The target was an acylphosphatase-like domain-containing protein from a marine sediment metagenome, and the sequence used may represent a single domain of it.

Target sequence: MVDKYVHIKVKGYVHGVGFRFYAIRYADKLNINGTVRNKYDGSVEIYAEGKEEDINKFIEVIRTGPRSAVIKEVIIDEYKKSRDYNTFDIIF

The starting design was a 93-residue minibinder: SKEEKKKERREEMIRDLKILRRYLKKMLEFLIRIKKKIRKLLSNGDPESESDSEESSSEKLRAQIRFDIKDLIYGVKDAIKFVLFLIEKALSQ

Predicted structure:
């Protein structure tokens, strides 16, 4: 049952380092729905929806990041209204 | 059991390959969108703009295209890194 919805912004050297595949792969493992995309300001933006315990695990995975990433800041904001994602997808 | 673990690794690899396939399809869709933006820019750029709003709109479109091309390159880099990860995993059994 999906009961937690978070917006995650990852700042640092996070483009071109495999971050989007890393996010997709762990989202599949943890049954997380949502999206991941690169932003103009150099950040990675993630919308993630799932069970609270799985979302909490996903957040810790994102804080770690793939080997090539240099993560300087992770900003997490919970939102109230589901965006009704039924997959976890990349948005270009 | 050894046979169950081998089956699990094979199934995981299939899931990872499906992720790669889905990603490449979205990259193709993205490339098509970039092509449409370039066609729009070339169409808008033929006559000289007489208004600030048309020039500002054209500048925004150029900026979008610049970022999209950069992100396409990053998308290819991401895919190459993922393929290398899959090869390494396959070799380690």
């Amino acid at each position: 049952m999906v009961d937690k919805y978070v917006h995650i912004k990852v700042k640092g050297y996070v483009h071109g380092v495999g971050f989007r595949f890393y996010a997709i792969r762990y989202a599949d493992k943890l049954n997380i729905n949502g999206t991941v995309r690169n932003k103009y300001d150099g950040s990675v933006e993630i919308y993630a929806e799932g069970k609270e315990e799985d979302i909490n695990k996903f957040i810790e995975v994102i804080r770690t990041g793939p080997r090539s990433a240099v993560i300087k800041e992770v900003i997490i904001d919970e939102y109230k209204k589901s965006r009704d994602y039924n997959t976890f997808d990349i948005i270009f | 059991s050894k046979e169950e673990k081998k089956k699990e690794r094979r199934e995981e690899m299939i899931r990872d390959l499906k992720i790669l396939r889905r990603y490449l399809k979205k990259m193709l869709e993205f490339l098509i969108r970039i092509k449409k933006k370039i066609r729009k820019l070339l169409s808008n750029g033929d006559p000289e703009s007489e208004s600030d709003s048309e020039e500002s709109s054209s500048e925004k479109l150029r900026a979008q295209i610049r970022f999209d091309i950069k992100d396409l390159i990053y998308g290819v880099k991401d895919a190459i890194k993922f393929v290398l990860f899959l090869i390494e995993k396959a070799l380690s059994q």

The site on the target centered on a helix bearing Arg20, Phe21, Ile24, Arg25 and Asp28. Around it lay a loop from His15 to Gly18, a patch from Asn38 to Tyr40, and a C-terminal stretch including Asp89, Ile90 and Phe92. The binder met this surface with two helices.

All structures and outcomes here were computed rather than measured, with each change judged by how a predictive model rated the interface. Each step made swaps in the template, the best binder up to that point, and was compared with it.

## Step 1: positions 71 and 78

D71Q+D78E gave a predicted loss. In the binder's second helix, Asp71 and Asp78 both formed salt bridges with the target's Arg20. Neutral Gln71 kept a hydrogen bond to the target's Asn38 but gave up its bridge. The longer Glu78 kept its bridge and a hydrogen bond to the target backbone at Gly18, but lost the one at Val17. Both charge and reach may have mattered. The template stayed unchanged.

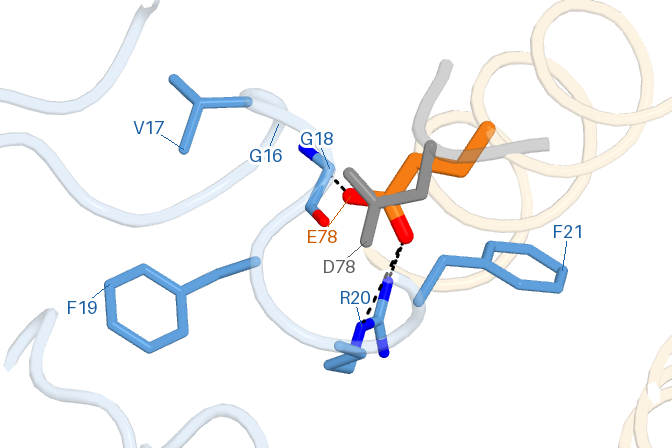
D78E beside target residues Gly16 to Phe21, with the old side chain gray, the new one orange and the target blue. Each close-up shows one of several predicted models, with close polar atoms joined by dashes; the text goes by what most predictions agree on, which may be fewer bonds.

## Step 2: positions 19, 30 and 89

I19H+F30W+K89R was computed to be strongly unfavorable. In the binder's first helix, Ile19 had rested against the target's Phe21 and Ile24, whereas the more polar His19 reached only Ile24. Trp30 still met the target's Phe92, although binder Arg33 lost its hydrogen bond to that residue's backbone. Arg89, like the lysine before it, put positive charge near the target's Arg25. Poorer hydrophobic packing was one plausible cause, and the swaps were dropped.

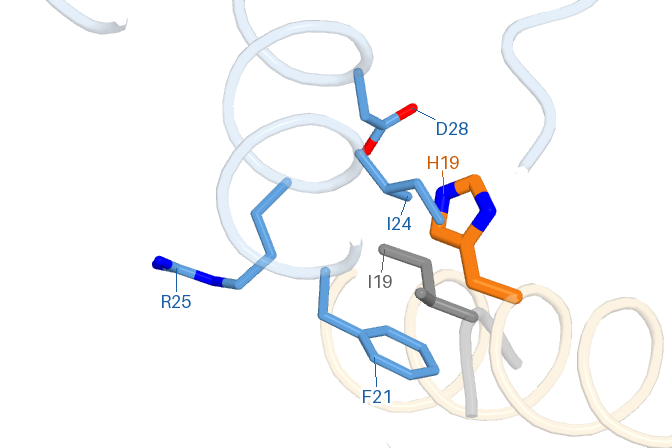
I19H with the target's Phe21, Ile24, Arg25 and Asp28.

## Step 3: positions 23 and 89

Y23L+K89R was predicted to be harmless, though no improvement. Binder Tyr23 had touched the target's Phe21, Ile90 and Phe92. Leu23 kept the first two and traded Phe92 for Ile24, suggesting that a nonaromatic hydrophobe could serve here. Arg89 left the like-charge pairing with the target's Arg25 unresolved. The template was retained.

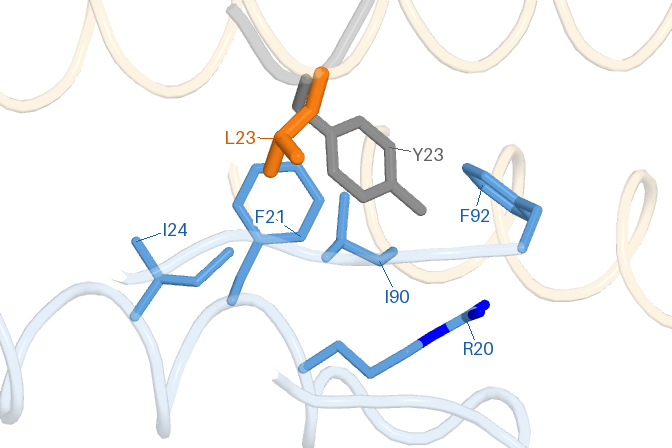
Y23L among the target's Arg20, Phe21, Ile24, Ile90 and Phe92.

## Step 4: positions 19 and 78

For I19N+D78Q, the result was a predicted loss. Binder Asn19 exchanged isoleucine's hydrophobic contacts for a hydrogen bond to the target's Asp28. Gln78 still lay against the target's Gly18 and Phe21, but without the Arg20 salt bridge or the backbone hydrogen bonds. A carboxylate suits a spot where backbone NH groups and an arginine converge, and an amide probably substituted poorly. Neither swap was kept.

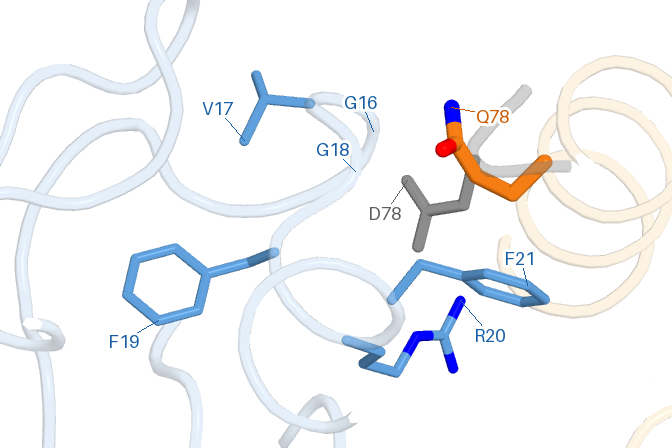
D78Q next to the target segment from Gly16 to Phe21.

## Step 5: positions 19 and 77

I19Y+K77A produced a large predicted loss and was discarded. Binder Tyr19 touched the target's Ile24 and hydrogen-bonded to Asp28, but left Phe21, as did its binder neighbor Leu20. Lys77 had only grazed the target's Gly16, and Ala77 made no lasting contact. As in the previous step, a bond to Asp28 apparently could not offset what was given up.

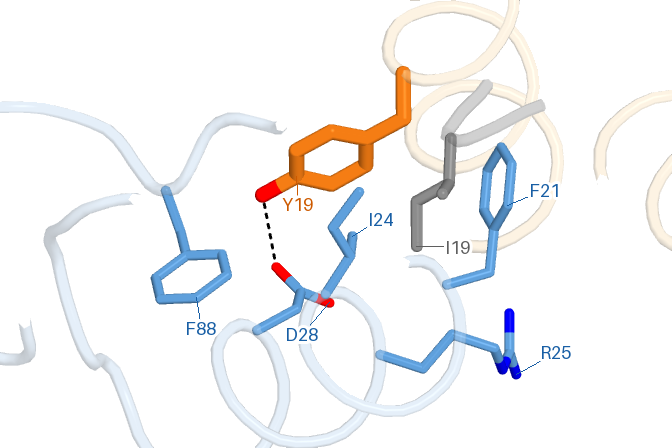
I19Y with the target's Phe21, Ile24, Arg25, Asp28 and Phe88.

## Step 6: positions 78 and 81

D78A+K81R was predicted to be harmful. Alanine removed the whole network that binder Asp78 had made with the target's loop and Arg20. Arg81 merely brushed the target's Gly16 and Gly18, where Lys81 had lain against Val17. Both swaps thus appeared to loosen the hold on this loop, and the template stood.

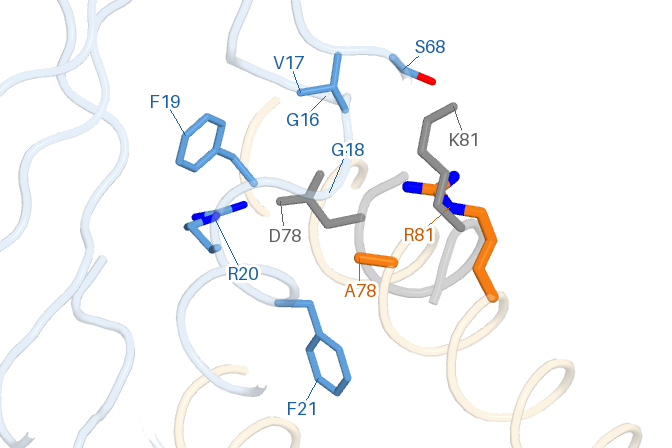
D78A+K81R near target residues Gly16 to Phe21 and Ser68.

## Step 7: positions 71 and 79

D71T+A79W was computed to be highly unfavorable. Binder Thr71 touched the target's Phe92 but lost aspartate's links to Arg20 and Asn38. Trp79 met the target's Phe21 just as alanine had, so its bulk brought no new partner. The missing charge, crowding or both could have been responsible. The pair was set aside.

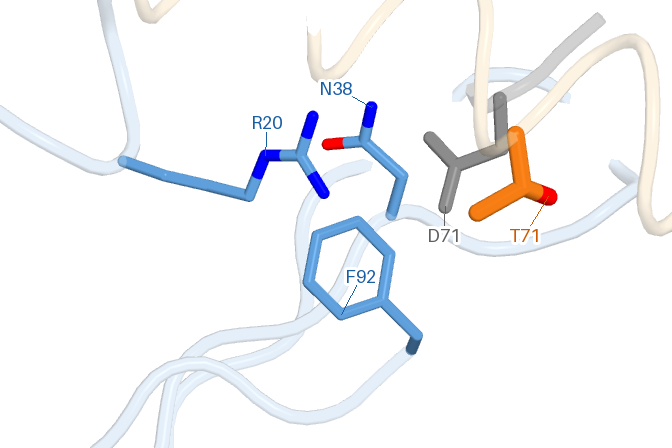
D71T with the target's Arg20, Asn38 and Phe92.

## Step 8: positions 22 and 75

R22N+G75S brought a predicted gain and became the template. Binder Arg22 had formed a salt bridge with the target's Asp89 and a hydrogen bond to the Phe88 backbone, while Asn22 simply hydrogen-bonded to Asp89. Ser75 settled against the target's Phe92, which glycine had scarcely reached. Binder Asp71 also gained contact with Phe92 as Tyr23 and Lys26 lost it, and binder Arg15 paired with the target's Asp28. Serine may have filled a small gap or steadied the helix, but neither swap was tested alone.

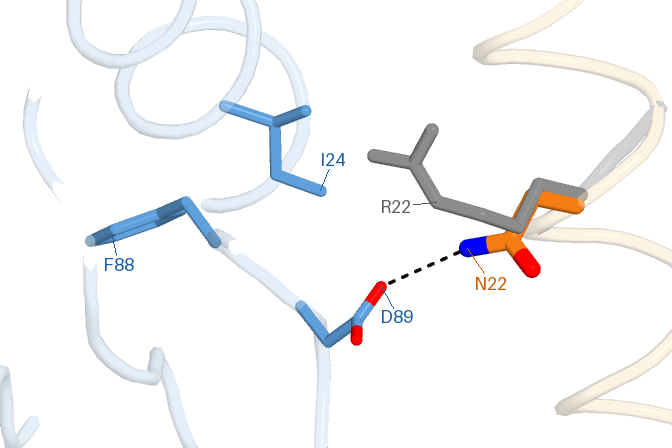
R22N beside the target's Ile24, Phe88 and Asp89.

## Step 9: positions 15 and 19

A large predicted loss followed R15M+I19V, so the template was kept. Binder Met15 could not replace arginine's salt bridge with the target's Asp28. Val19 still touched the target's Phe21 and Ile24, though with one carbon fewer, and binder Asp16 stopped packing against the target's Arg25. The lost bridge, a looser fit at position 19 or both may have accounted for the drop.

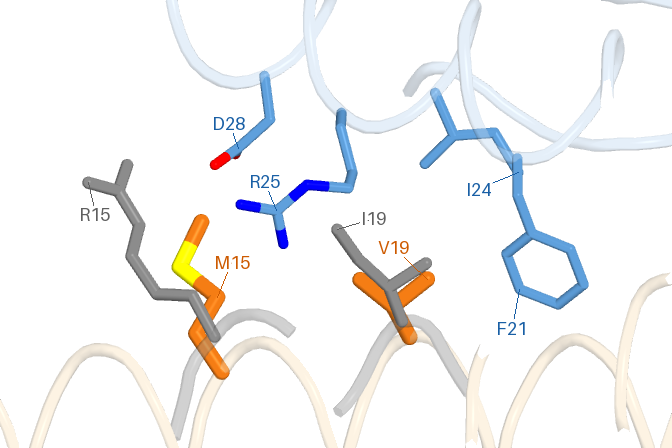
R15M+I19V facing the target's Phe21, Ile24, Arg25 and Asp28.

## Step 10: positions 74, 81 and 85

Y74D+K81L+F85M was predicted to be helpful, and all three swaps entered the template. Each binder position kept its target partners: His15 and Gly16 for Asp74, Val17 for Leu81, and Arg25 for Met85. Binder Lys77 also came to rest on the target's Gly16. Leucine is a natural hydrophobic match for valine, and less positive charge may have suited an arginine-bearing site, but such similar contacts did not reveal the cause.

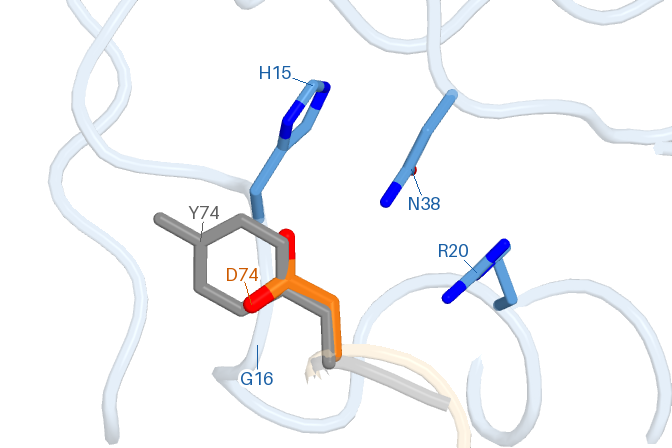
Y74D with the target's His15, Gly16, Arg20 and Asn38.

## Step 11: positions 75 and 79

S75Y+A79I was computed to be unfavorable. Binder Tyr75 spread across the target's Arg20, Phe21, Ile90 and Phe92, where serine had touched only Phe92, and Ile79 stayed on Phe21. However, binder Leu20 came away from Phe21, and binder Asn22 lost its hydrogen bond to the target's Asp89. The larger side chains may have made their contacts at their neighbors' expense. They were not adopted.

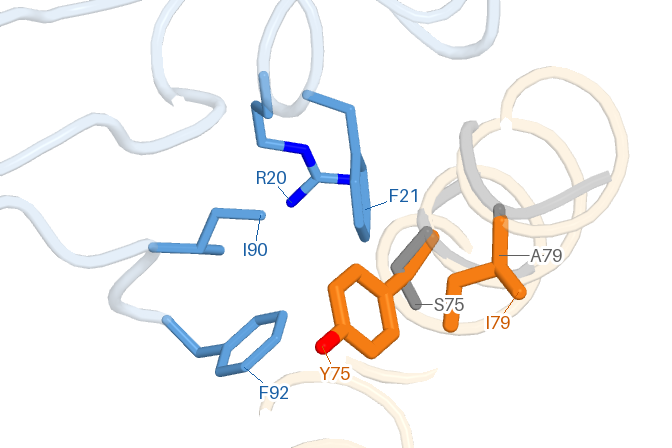
S75Y+A79I amid the target's Arg20, Phe21, Ile90 and Phe92.

## Step 12: positions 26 and 77

K26A+K77Y led to a steep predicted loss. Binder Lys26 had stretched along the target's Asp89 and Ile90, whereas Ala26 touched only Phe92, and the bond from binder Asn22 to Asp89 disappeared. Tyr77 hardly reached the target's Gly16, on which lysine had rested. Long, flexible side chains seemed better suited to these edges of the site, and both lysines stayed.

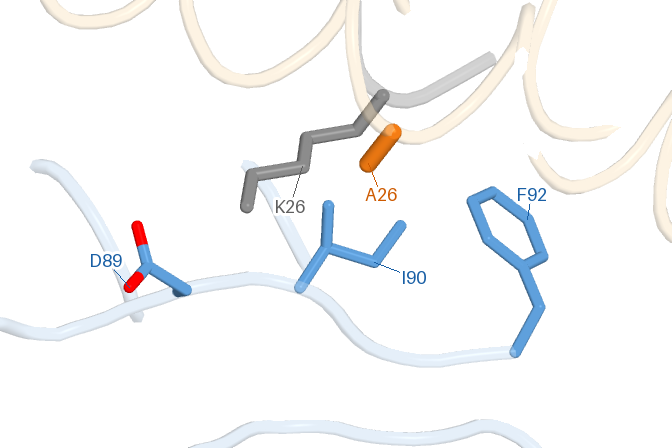
K26A near the target's Asp89, Ile90 and Phe92.

## Step 13: positions 51 and 86

S51E+L86I was computed to be neutral. Neither binder position, 51 in a loop or 86 in the second helix, held any lasting contact with the target before or after, which probably explained the indifference. A hydrogen bond appeared between binder Lys70 and the target's His15 without clear benefit, and the template was left alone.

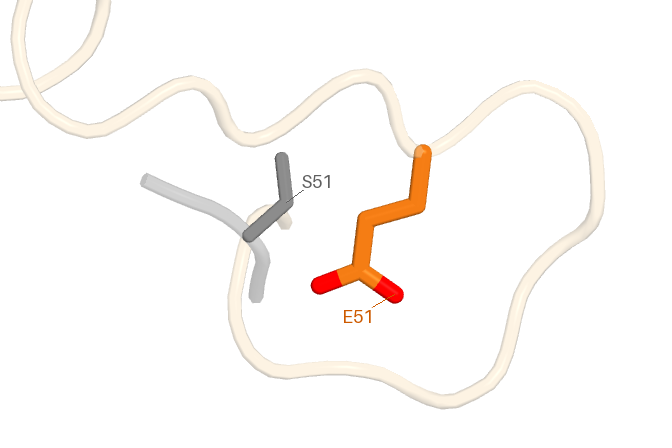
S51E, with the old binder overlaid on the new pose and no target residue near enough to show.

## Step 14: positions 23 and 79

Y23F+A79T was computed to be favorable and was carried forward. Binder Phe23 kept tyrosine's contacts with the target's Phe21, Ile24 and Ile90, while Thr79 remained against Phe21. Binder Met27 came into contact with the target's Phe92, and Lys70 hydrogen-bonded to the target's His15. Shedding a hydroxyl may have suited the hydrophobic surroundings of position 23, and threonine may have fitted where larger residues had not. The credit could not be divided between them.

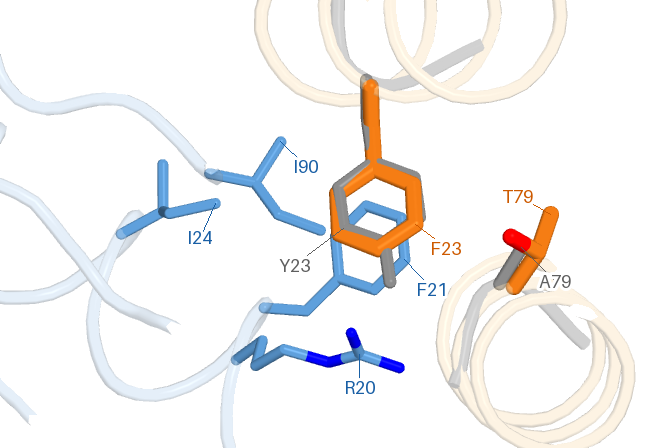
Y23F+A79T with the target's Arg20, Phe21, Ile24 and Ile90.

## Step 15: positions 30, 67 and 81

F30D+F67P+L81Q was predicted to be severely harmful and was rejected. In the template, binder Phe30 lay on the target's Phe92, Phe67 on Asn38, Lys39 and Tyr40, and Leu81 on Val17. The variant could not be placed reliably on the target, so its contacts were unknown. Removing large hydrophobes while putting proline into a helix offered a likely explanation.

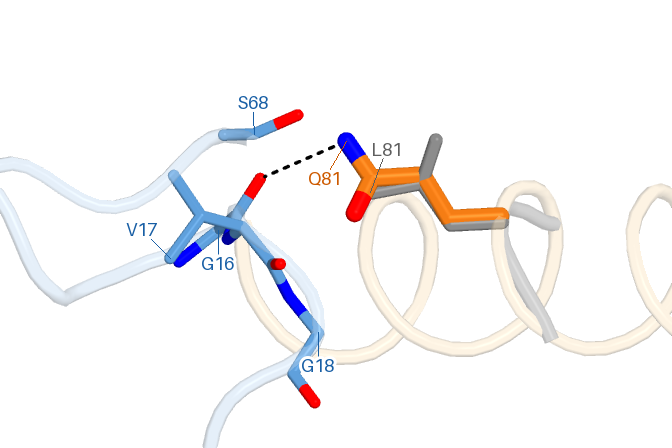
L81Q with the target's Gly16, Val17, Gly18 and Ser68.

## Step 16: positions 74 and 76

D74Y+V76I made no appreciable predicted difference, and the template held. The restored binder Tyr74 touched the target's His15 and Gly16 as aspartate had, though the bond from binder Lys70 to His15 was lost. Position 76 stayed off the interface. This hinted that Asp74 had not been the main source of the gain in step 10.

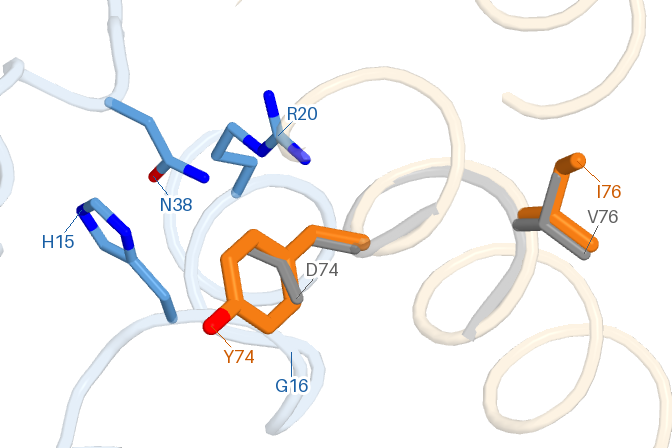
D74Y+V76I, shown with the target's His15, Gly16, Arg20 and Asn38.

## Step 17: positions 16, 67 and 82

D16E+F67H+F82V resulted in a large predicted loss. Binder Glu16 preserved the salt bridge with the target's Arg25, but nearby Glu12 lost its own. His67 retained only the target's Tyr40 from the patch phenylalanine had covered, and binder Asp71 lost its hydrogen bond to the target's Asn38. Val82 offered the target's Phe21 a smaller surface than phenylalanine had. Several weakened contacts probably added up, and the swaps were not kept.

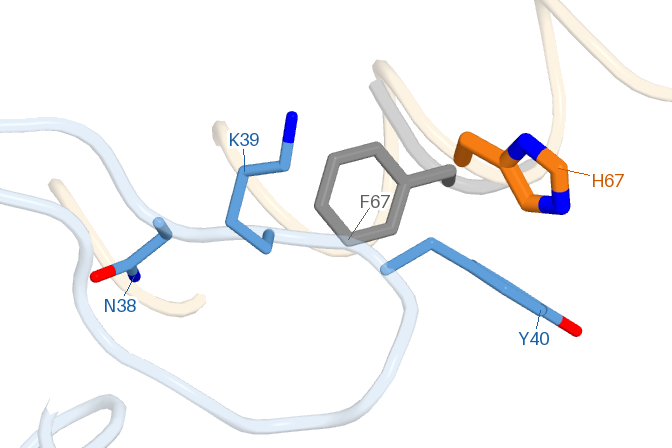
F67H beside the target's Asn38, Lys39 and Tyr40.

## The final design and its lessons

The best design was the template from step 14, carrying R22N+Y23F+Y74D+G75S+A79T+K81L+F85M. It showed a large predicted gain over the start, with a confidently modelled interface.

Final sequence: SKEEKKKERREEMIRDLKILRNFLKKMLEFLIRIKKKIRKLLSNGDPESESDSEESSSEKLRAQIRFDIKDLIDSVKDTILFVLMLIEKALSQ

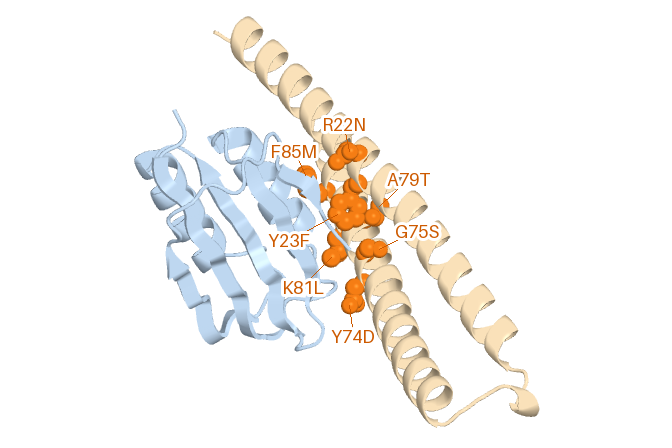
The final complex, with the target pale blue, the binder pale orange and side chains that differ from the start as orange spheres.

Because swaps always came in groups, the preferences at single positions remained inferences. The predictions favored a hydrophobic center, with binder Ile19, Leu20, Phe23 and Phe82 around the target's Phe21, and small residues such as serine and threonine at binder positions 75 and 79. Farther out, they favored binder Met27 and Phe30 on the target's Phe92, Phe67 across the Asn38 to Tyr40 patch, and Leu81 on Val17.

Around that center, the predictions favored matched charges. Binder Asp71 and Asp78 held the target's Arg20, with Asp78 also accepting hydrogen bonds from the loop backbone. Binder Glu12 and Asp16 paired with the target's Arg25, and binder Arg15 with Asp28. Binder position 74 accepted aspartate or tyrosine, and position 22 did not appear to need a salt bridge.

The predictions disfavored designs that replaced binder Ile19, Asp71 or Asp78, even conservatively. They also argued against bulk at binder positions 75 and 79, loss of the lysines at 26 and 77, and giving up the phenylalanines at 30, 67 and 82.